# Substitutions at the interface between a nanobody and UPF0250 protein EDC56_1806

The starting design was a nanobody (VHH) that lay across a helix and a neighbouring strand of its target, the UPF0250 protein EDC56_1806 from Gammaproteobacteria. All structures and binding outcomes here were predicted in silico, not measured.

Target: MSKAPQDPPKIEFPCDYLIKVIGDAEHDFPVVVCEVMAKHDESFDGQFTVRNSGKGTFASVNVTITATGEIQLAAIHADLQATGRVRMVI

Starting nanobody: EVQLVESGGGLVQPGRSLTLSCAASGFTVDGYAMGWYRQAPGKQRELVAAIKNEHNMYADSVKGRFTISRDNAKNSIYLQMNSLRPEDTALYYCARIDLSHGYSANVWGQGTQVTVSS

This is the structural model for those sequences.
């Protein structure tokens, strides 16, 4: 399908896949993120890392899932955006 | 009136275990996301563990050492803390986590102190 000259790194599924989710620093933000992951990955272990910005206004919630394909990853991204709590997904 | 009361903190040696309890009144814990937060001196309050719809969630720093659980009959949540380290020293708070508003409207307990020292 894609013929781009600089193709993105090839991902072989299934794999462990790190997702960094940035949003406003709120007490419940890690729970919001983890609930999206649990919906799309039955093996998700609930582990997360949080890094707050130096002023504490933003947080990065980092999670690792078992990624099974591009359709799953796109669905995760869409559900994260639908929360209204997410500023960026890396 | 909605209330959360933590207990079970104390002074313990590194490598030992503690169990924290949080008794809820004014609501049923089964219907909410519930969690444990901690705040060490000079640090921001951080989520340690949460439980919702049979999903347990843990900060990476406590992976494999802490276990959150819920007892609906006692309307309580617990935090089993094993292999305690000095960096686990903090005031531990039970919270009802409000996921419905786009920002946290948590209900907090007053906290229970855990001190891990020789």
């Amino acid at each position: 399908m894609s013929k781009a000259p600089q193709d993105p790194p090839k991902i072989e599924f299934p794999c462990d896949y790190l997702i960094k989710v940035i949003g406003d620093a709120e007490h419940d933000f890690p729970v919001v993120v983890c609930e999206v992951m649990a919906k799309h990955d039955e093996s998700f272990d609930g582990q997360f890392t949080v890094r707050n910005s130096g002023k504490g206004t933003f947080a990065s919630v980092n999670v690792t899932i078992t990624a099974t394909g591009e359709i799953q990853l796109a669905a995760i991204h869409a559900d994260l955006q639908a929360t209204g709590r997410v500023r960026m997904v890396i | 009136e909605v209330q959360l009361v933590e207990s079970g903190g104390g002074l313990v040696q590194p490598g030992r275990s503690l169990t924290l309890s949080c008794a809820a009144s004014g609501f049923t814990v089964d219907g909410y996301a519930m969690g444990w937060y901690r705040q060490a001196p000079g640090k921001q309050r951080e989520l340690v563990a949460a439980i919702k719809n049979e999903h347990n969630m843990y900060a990476d720093s406590v992976k494999g050492r802490f276990t959150i659980s819920r007892d609906n009959a006692k309307n309580s949540i617990y935090l089993q803390m094993n292999s305690l380290r000095p960096e686990d020293t903090a005031l531990y708070y039970c919270a009802r986590i409000d996921l419905s508003h786009g920002y946290s409207a948590n209900v907090w307990g007053q906290g229970t102190q855990v001190t891990v020292s020789s």

Numbering is sequential along each chain and follows no antibody scheme. At the helix, Lys52 of CDR2 formed a salt bridge with target Glu35, and His55 hydrogen-bonded to the same glutamate while resting on target Ala38. Met57 covered target Val31 and Cys34, and Leu99 of CDR3 lay against target Asp28 and Val31.

Along the strand, the nanobody's Tyr58 made backbone hydrogen bonds with target Gly46 and Phe48, and its Asp60 made another with the latter. Ala59 and framework Leu47 also leaned on target Phe48, while framework Tyr37 held target His27 in the loop before the helix.

## CDR2 and CDR3 around the start of the helix

Trial 1 combined p.Asn56Ile in CDR2 with p.Ser104Glu in CDR3 and was predicted to be severely damaging. Asn56 had only grazed target Asp45 and Gly46, and Ser104 had no stable partner. The variant could not be placed reliably, so its contacts were unknown. A carboxylate near target Glu26 and Asp28 may have been repelled, although the isoleucine could also have been responsible.

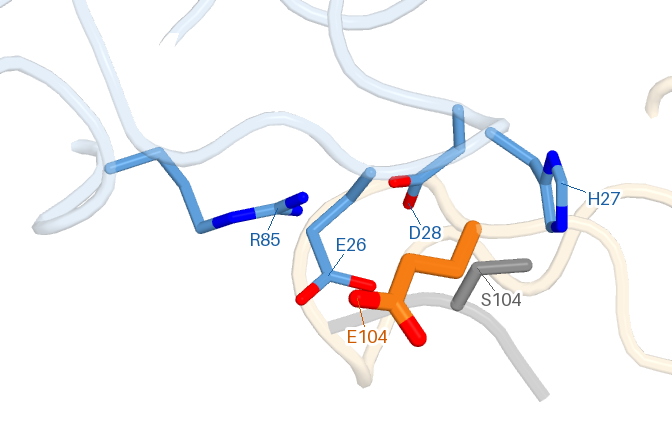
Close-up of p.Ser104Glu, laid onto the earlier pose near target Glu26, His27 and Asp28, with the old side chain gray, the new one orange and target residues blue. Dashes in these pictures mark polar contacts in a single prediction; the description keeps to bonds found in a majority of the models.

Trial 2 paired p.Leu99Phe with p.Ser104Glu, and affinity was expected to fall sharply. Leu99 had fitted against target Asp28 and Val31, but no dependable pose emerged with phenylalanine. The ring may have been too bulky, though the glutamate shared with trial 1 was an equally plausible cause.

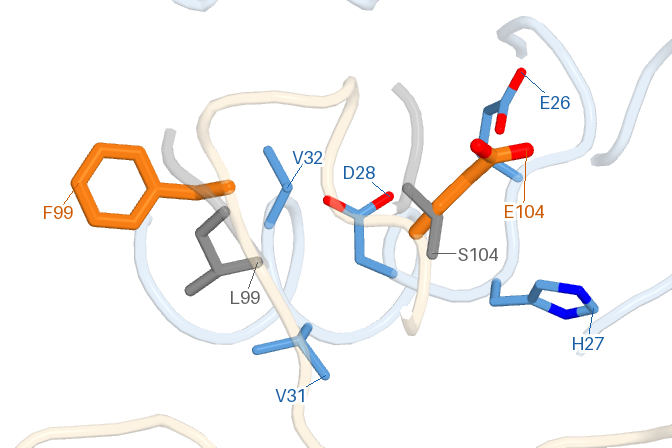
The substitutions p.Leu99Phe and p.Ser104Glu, overlaid on the earlier pose beside target Glu26, Asp28 and Val31.

In trial 3, the CDR3 substitutions p.Asp98Gly and p.Tyr103Ala were predicted to be highly damaging. Both original residues had brushed target Asp28, with Tyr103 also reaching target Glu26, and the variant had no convincing placement. Such light contacts hardly explained the loss. Removing both side chains may instead have loosened the loop that presented Leu99.

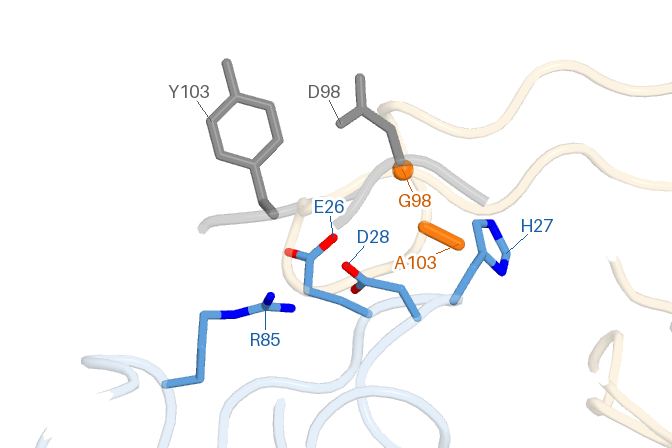
The substitutions p.Asp98Gly and p.Tyr103Ala on the earlier pose, with target Glu26, His27, Asp28 and Arg85.

Trial 4 introduced p.Ala50Ile in CDR2 and p.Gly102Gln in CDR3, which were expected to reduce affinity greatly. Ala50 had just reached target Val31, Gly102 had made no lasting contact, and the new pose was uncertain. A branched isoleucine might have crowded the helix where a methyl group had fitted.

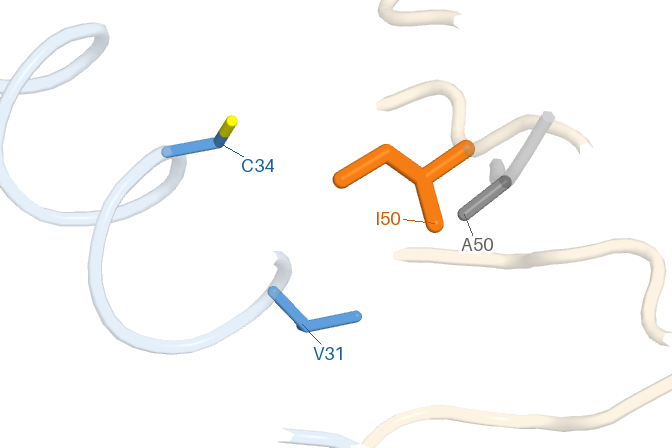
Close-up of p.Ala50Ile with target Val31 and Cys34.

Trial 5, with p.Ser104Lys and p.Asn106Ala in CDR3, was predicted to be advantageous. Lys104 lightly touched target Glu26, where serine had lacked a partner, and position 106 made no steady contact before or after. A positive charge plausibly suited this acidic patch, but neither substitution was tested alone. Both were carried into the best design so far.

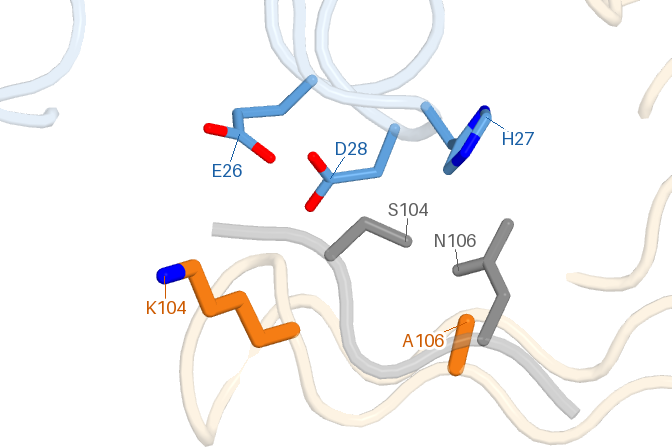
The substitutions p.Ser104Lys and p.Asn106Ala beside target Glu26, His27 and Asp28.

## The strand edge and the acidic side chains of the helix

Trial 6 made p.Lys52Glu and p.Tyr58Phe in CDR2 and was expected to reduce affinity steeply. The nanobody adopted a different pose, in which Glu52 lay against target Gly69, Glu70 and Ile71, bonding to the backbone of the last two. Phe58 kept none of the tyrosine's strand pairing. Since phenylalanine can form the same backbone bonds, reversing the charge opposite target Glu35 seemed the likelier cause.

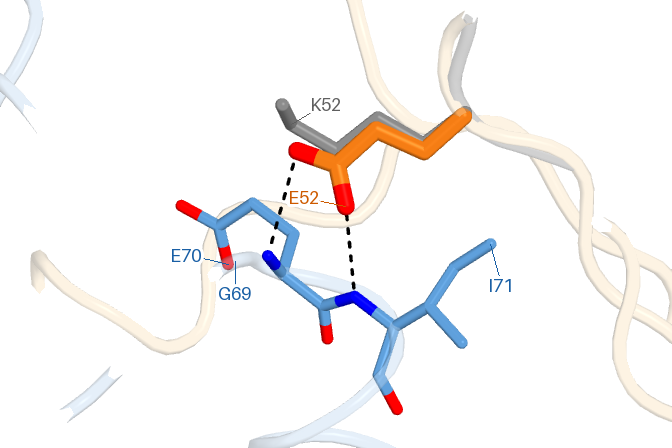
Close-up of p.Lys52Glu near target Gly69, Glu70 and Ile71, with the old binder laid onto the new pose.

In trial 7, p.Ala59Arg in CDR2 and the reversion p.Lys104Ser were expected to enhance affinity. Ala59 had reached only target Phe48, whereas Arg59 extended to target Val50 as well, probably because arginine's long aliphatic stem can cover nonpolar surface. The restored Ser104 exchanged lysine's glancing contact with target Glu26 for a hydrogen bond to target Asp28. Either could have contributed, and the best design so far now carried Arg59, Ser104 and Ala106.

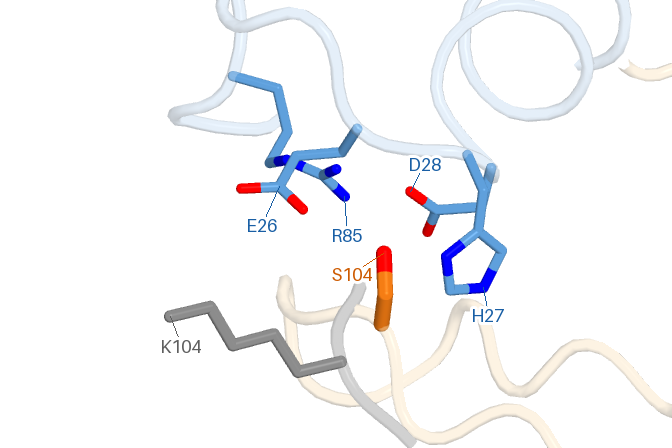
Close-up of p.Lys104Ser with target Glu26, His27, Asp28 and Arg85.

Trial 8 tested p.Leu99Ile with p.Ser104Leu, a pair predicted to be strongly damaging. No trustworthy pose remained. A leucine side chain at 104 could not reproduce serine's hydrogen bond to target Asp28. Isoleucine branches closer to the backbone than leucine, so it may also have fitted less well where Leu99 had met target Asp28 and Val31.

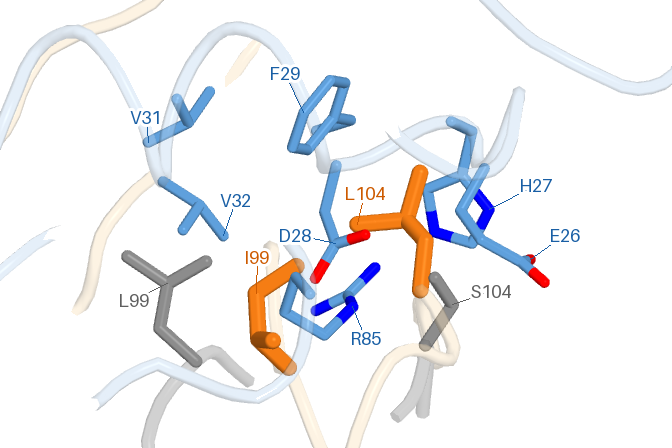
The substitutions p.Leu99Ile and p.Ser104Leu, superimposed on the earlier pose near target Asp28, Val31 and Val32.

For trial 9, p.Tyr58Glu and p.Asp98Lys were expected to reduce affinity substantially. Tyr58 had paired with target Gly46 and Phe48, Asp98 had skimmed target Asp28, and the variant's position was unresolved. Glutamate favors extended backbone less than tyrosine does, which might have weakened the pairing, while the charge reversal could have disturbed CDR3.

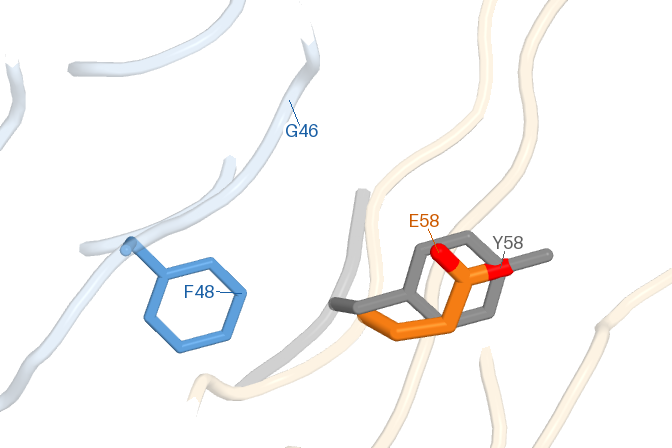
Close-up of p.Tyr58Glu on the earlier pose, beside target Gly46 and Phe48.

Trial 10 brought p.Lys52His and p.Arg59Phe into CDR2 and was predicted to be very damaging. His52 still touched and hydrogen-bonded to target Glu35, but the salt bridge was gone, as would be expected for a mostly neutral side chain. Phe59 kept target Phe48 but lost target Val50, and Met57 lost a contact it had by then gained with target Phe48. This suggested that charge at 52, flexible reach at 59, or both were important.

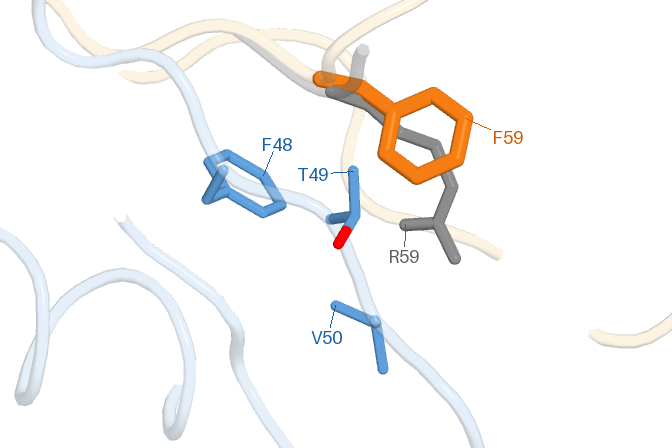
Close-up of p.Arg59Phe with target Phe48, Thr49 and Val50.

With p.Tyr58Ile and p.Ser104Gln, trial 11 was expected to reduce affinity markedly. Ile58 preserved the backbone bonds to target Gly46 and Phe48 and added contact with target Gln47. Gln104, however, merely grazed target His27, and both the serine's hydrogen bond and Leu99's packing at target Asp28 disappeared. The contacts pointed to CDR3, without excluding a role for the tyrosine ring.

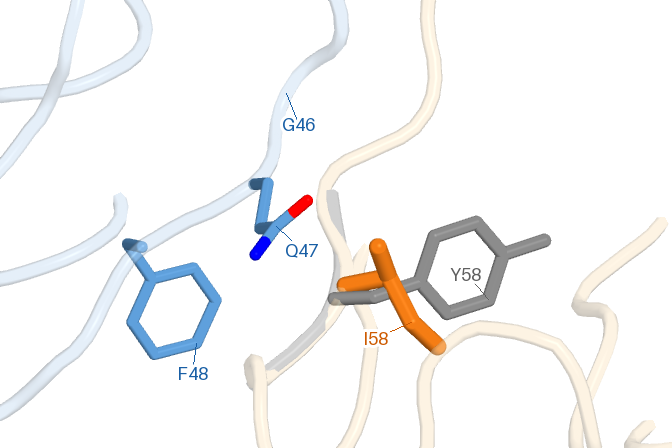
Close-up of p.Tyr58Ile alongside target Gly46, Gln47 and Phe48.

Trial 12 combined p.Met57Tyr and p.Arg59Ala in CDR2, and the result was predicted to be severely damaging. Met57 had bridged helix and strand through target Val31, Cys34 and Phe48. In the altered pose, Tyr57 sat on target Ile71 and Ala75, and Ala59 retained nothing of arginine's hold on target Phe48 and Val50. Alanine had been compatible with the original pose in earlier designs, so the rigid tyrosine was the more likely reason for the move.

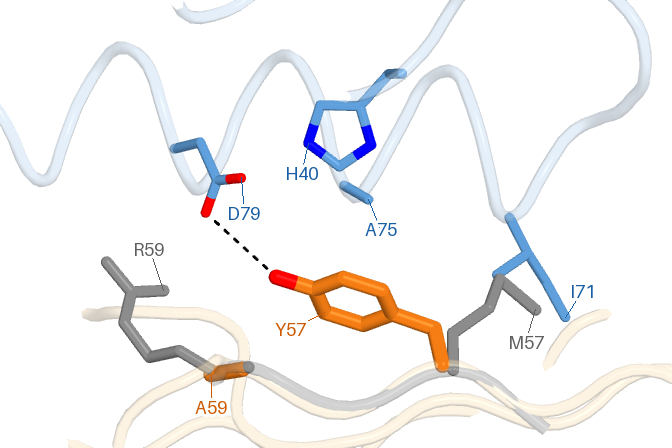
The substitutions p.Met57Tyr and p.Arg59Ala near target Ile71 and Ala75, with the old binder laid onto the new pose.

## The CDR3 tip and the CDR2 contacts

Trial 13 placed p.His101Ser and p.Gly102Pro in CDR3 and was expected to enhance affinity. Ser101 brushed target Arg85, where histidine had made no stable contact, and Pro102 touched that arginine as lightly as glycine had. These contacts explained little, though proline may have stiffened the loop in a useful shape. Both substitutions joined the best design so far.

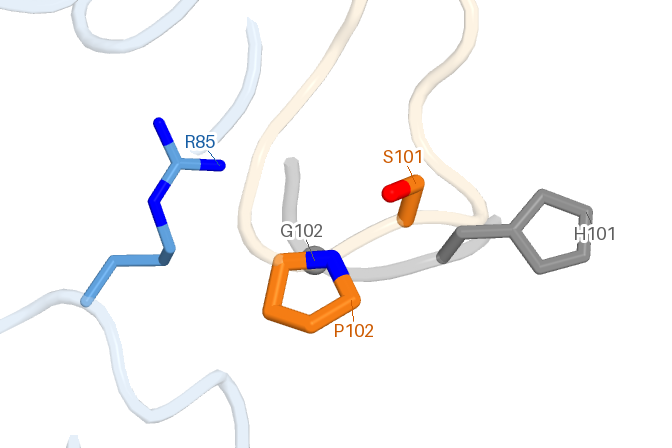
The substitutions p.His101Ser and p.Gly102Pro next to target Arg85.

In trial 14, p.His55Tyr in CDR2 and p.Leu99Gly in CDR3 were predicted to be highly damaging. The variant could not be positioned with any certainty. Glycine removed the side chain that had covered target Asp28 and Val31, while the larger tyrosine may have been unable to take histidine's place at target Glu35 and Ala38. Both ends of the helix contact could therefore have suffered.

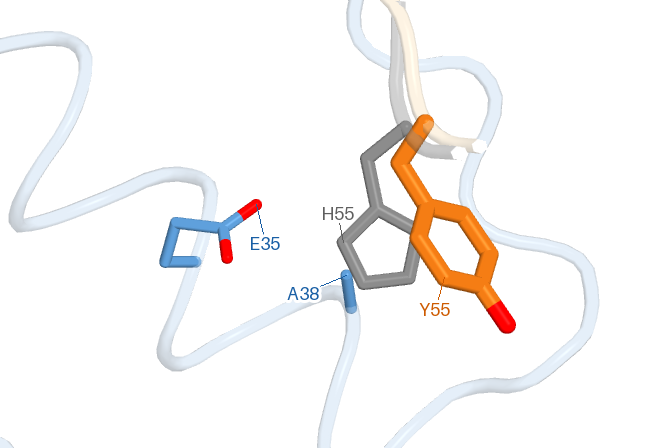
Close-up of p.His55Tyr, overlaid on the earlier pose with target Glu35 and Ala38.

Trial 15 paired p.Tyr58Thr with p.Asp98Leu and was expected to reduce affinity greatly. No reliable pose was obtained. Tyr58 had bonded to target Gly46 and Phe48 only through its backbone, and Asp98 by now had no steady target contact, so the contacts left the result unexplained. Either side chain may have supported the nanobody's own structure.

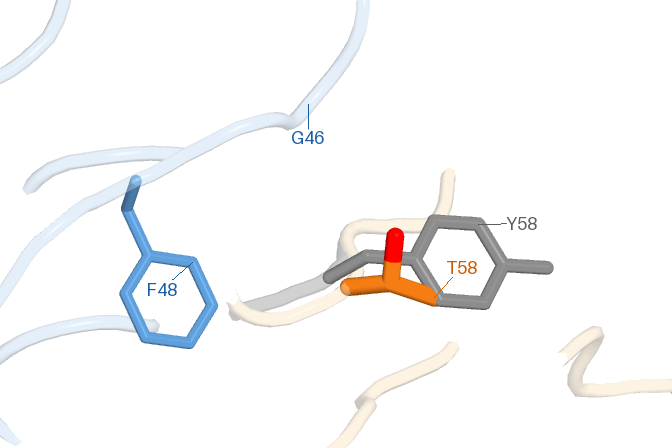
Close-up of p.Tyr58Thr on the earlier pose, with target Gly46 and Phe48.

Trial 16, with p.His55Ile and p.Pro102Tyr, was predicted to be damaging, though less so than the other losses. Ile55 stayed against target Ala38 but could not hydrogen-bond to target Glu35. Tyr102 pressed on target Arg85, which proline had only skimmed, and bonded to target Asp24. These additions apparently failed to offset the loss of histidine's bond, proline's rigidity, or both.

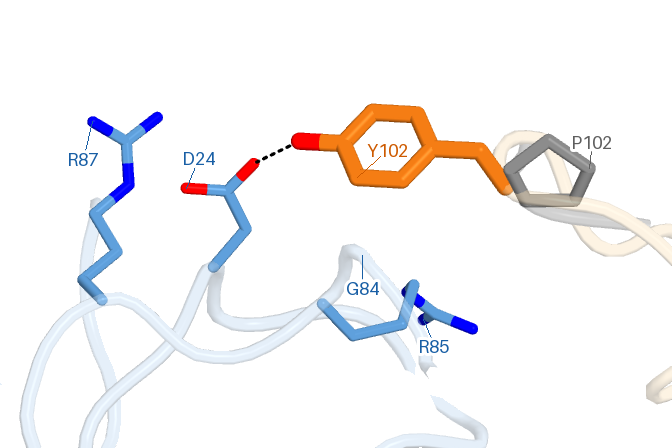
Close-up of p.Pro102Tyr with target Asp24, Gly84, Arg85 and Arg87.

## The interface as a whole

The best design overall came from trial 13 and differed from the start by p.Ala59Arg, p.His101Ser, p.Gly102Pro and p.Asn106Ala. Its predicted binding was far better than that of the start. In its confidently modelled interface, Ala106 and framework Trp108 joined Tyr37 around target His27, and Ile97 rested on target Asp28.

Final nanobody: EVQLVESGGGLVQPGRSLTLSCAASGFTVDGYAMGWYRQAPGKQRELVAAIKNEHNMYRDSVKGRFTISRDNAKNSIYLQMNSLRPEDTALYYCARIDLSSPYSAAVWGQGTQVTVSS

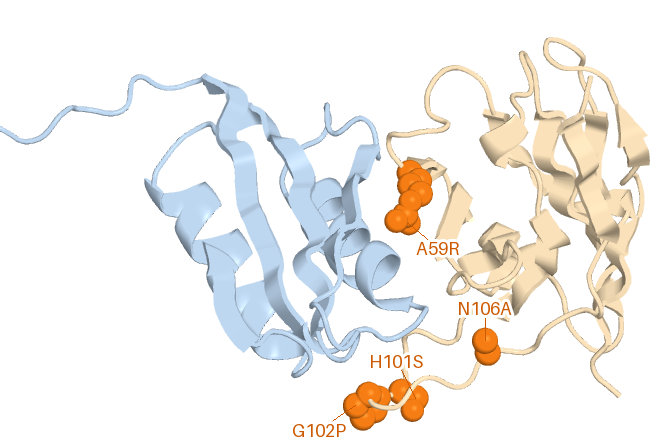
The whole final complex, with the target pale blue, the binder pale orange and side chains that differ from the start as orange spheres.

The predictions favored a binder that held helix and strand together. At the helix, that meant a positive Lys52 and a hydrogen-bonding His55 facing target Glu35, with Leu99 and a small, polar Ser104 at target Asp28. Toward the strand, they favored a flexible, nonpolar Met57, backbone pairing through Tyr58 and Asp60, and a long Arg59 spanning target Phe48 and Val50. Ser101, Pro102 and a compact Ala106 completed the preferred CDR3.

The disfavored variants included those with acidic residues at 52 or 104, aromatic rings at 57 or 59, extra bulk at 50, or replacements for Tyr58, Asp98 or Leu99. Because substitutions always came in pairs, each of these single-position preferences remained an inference.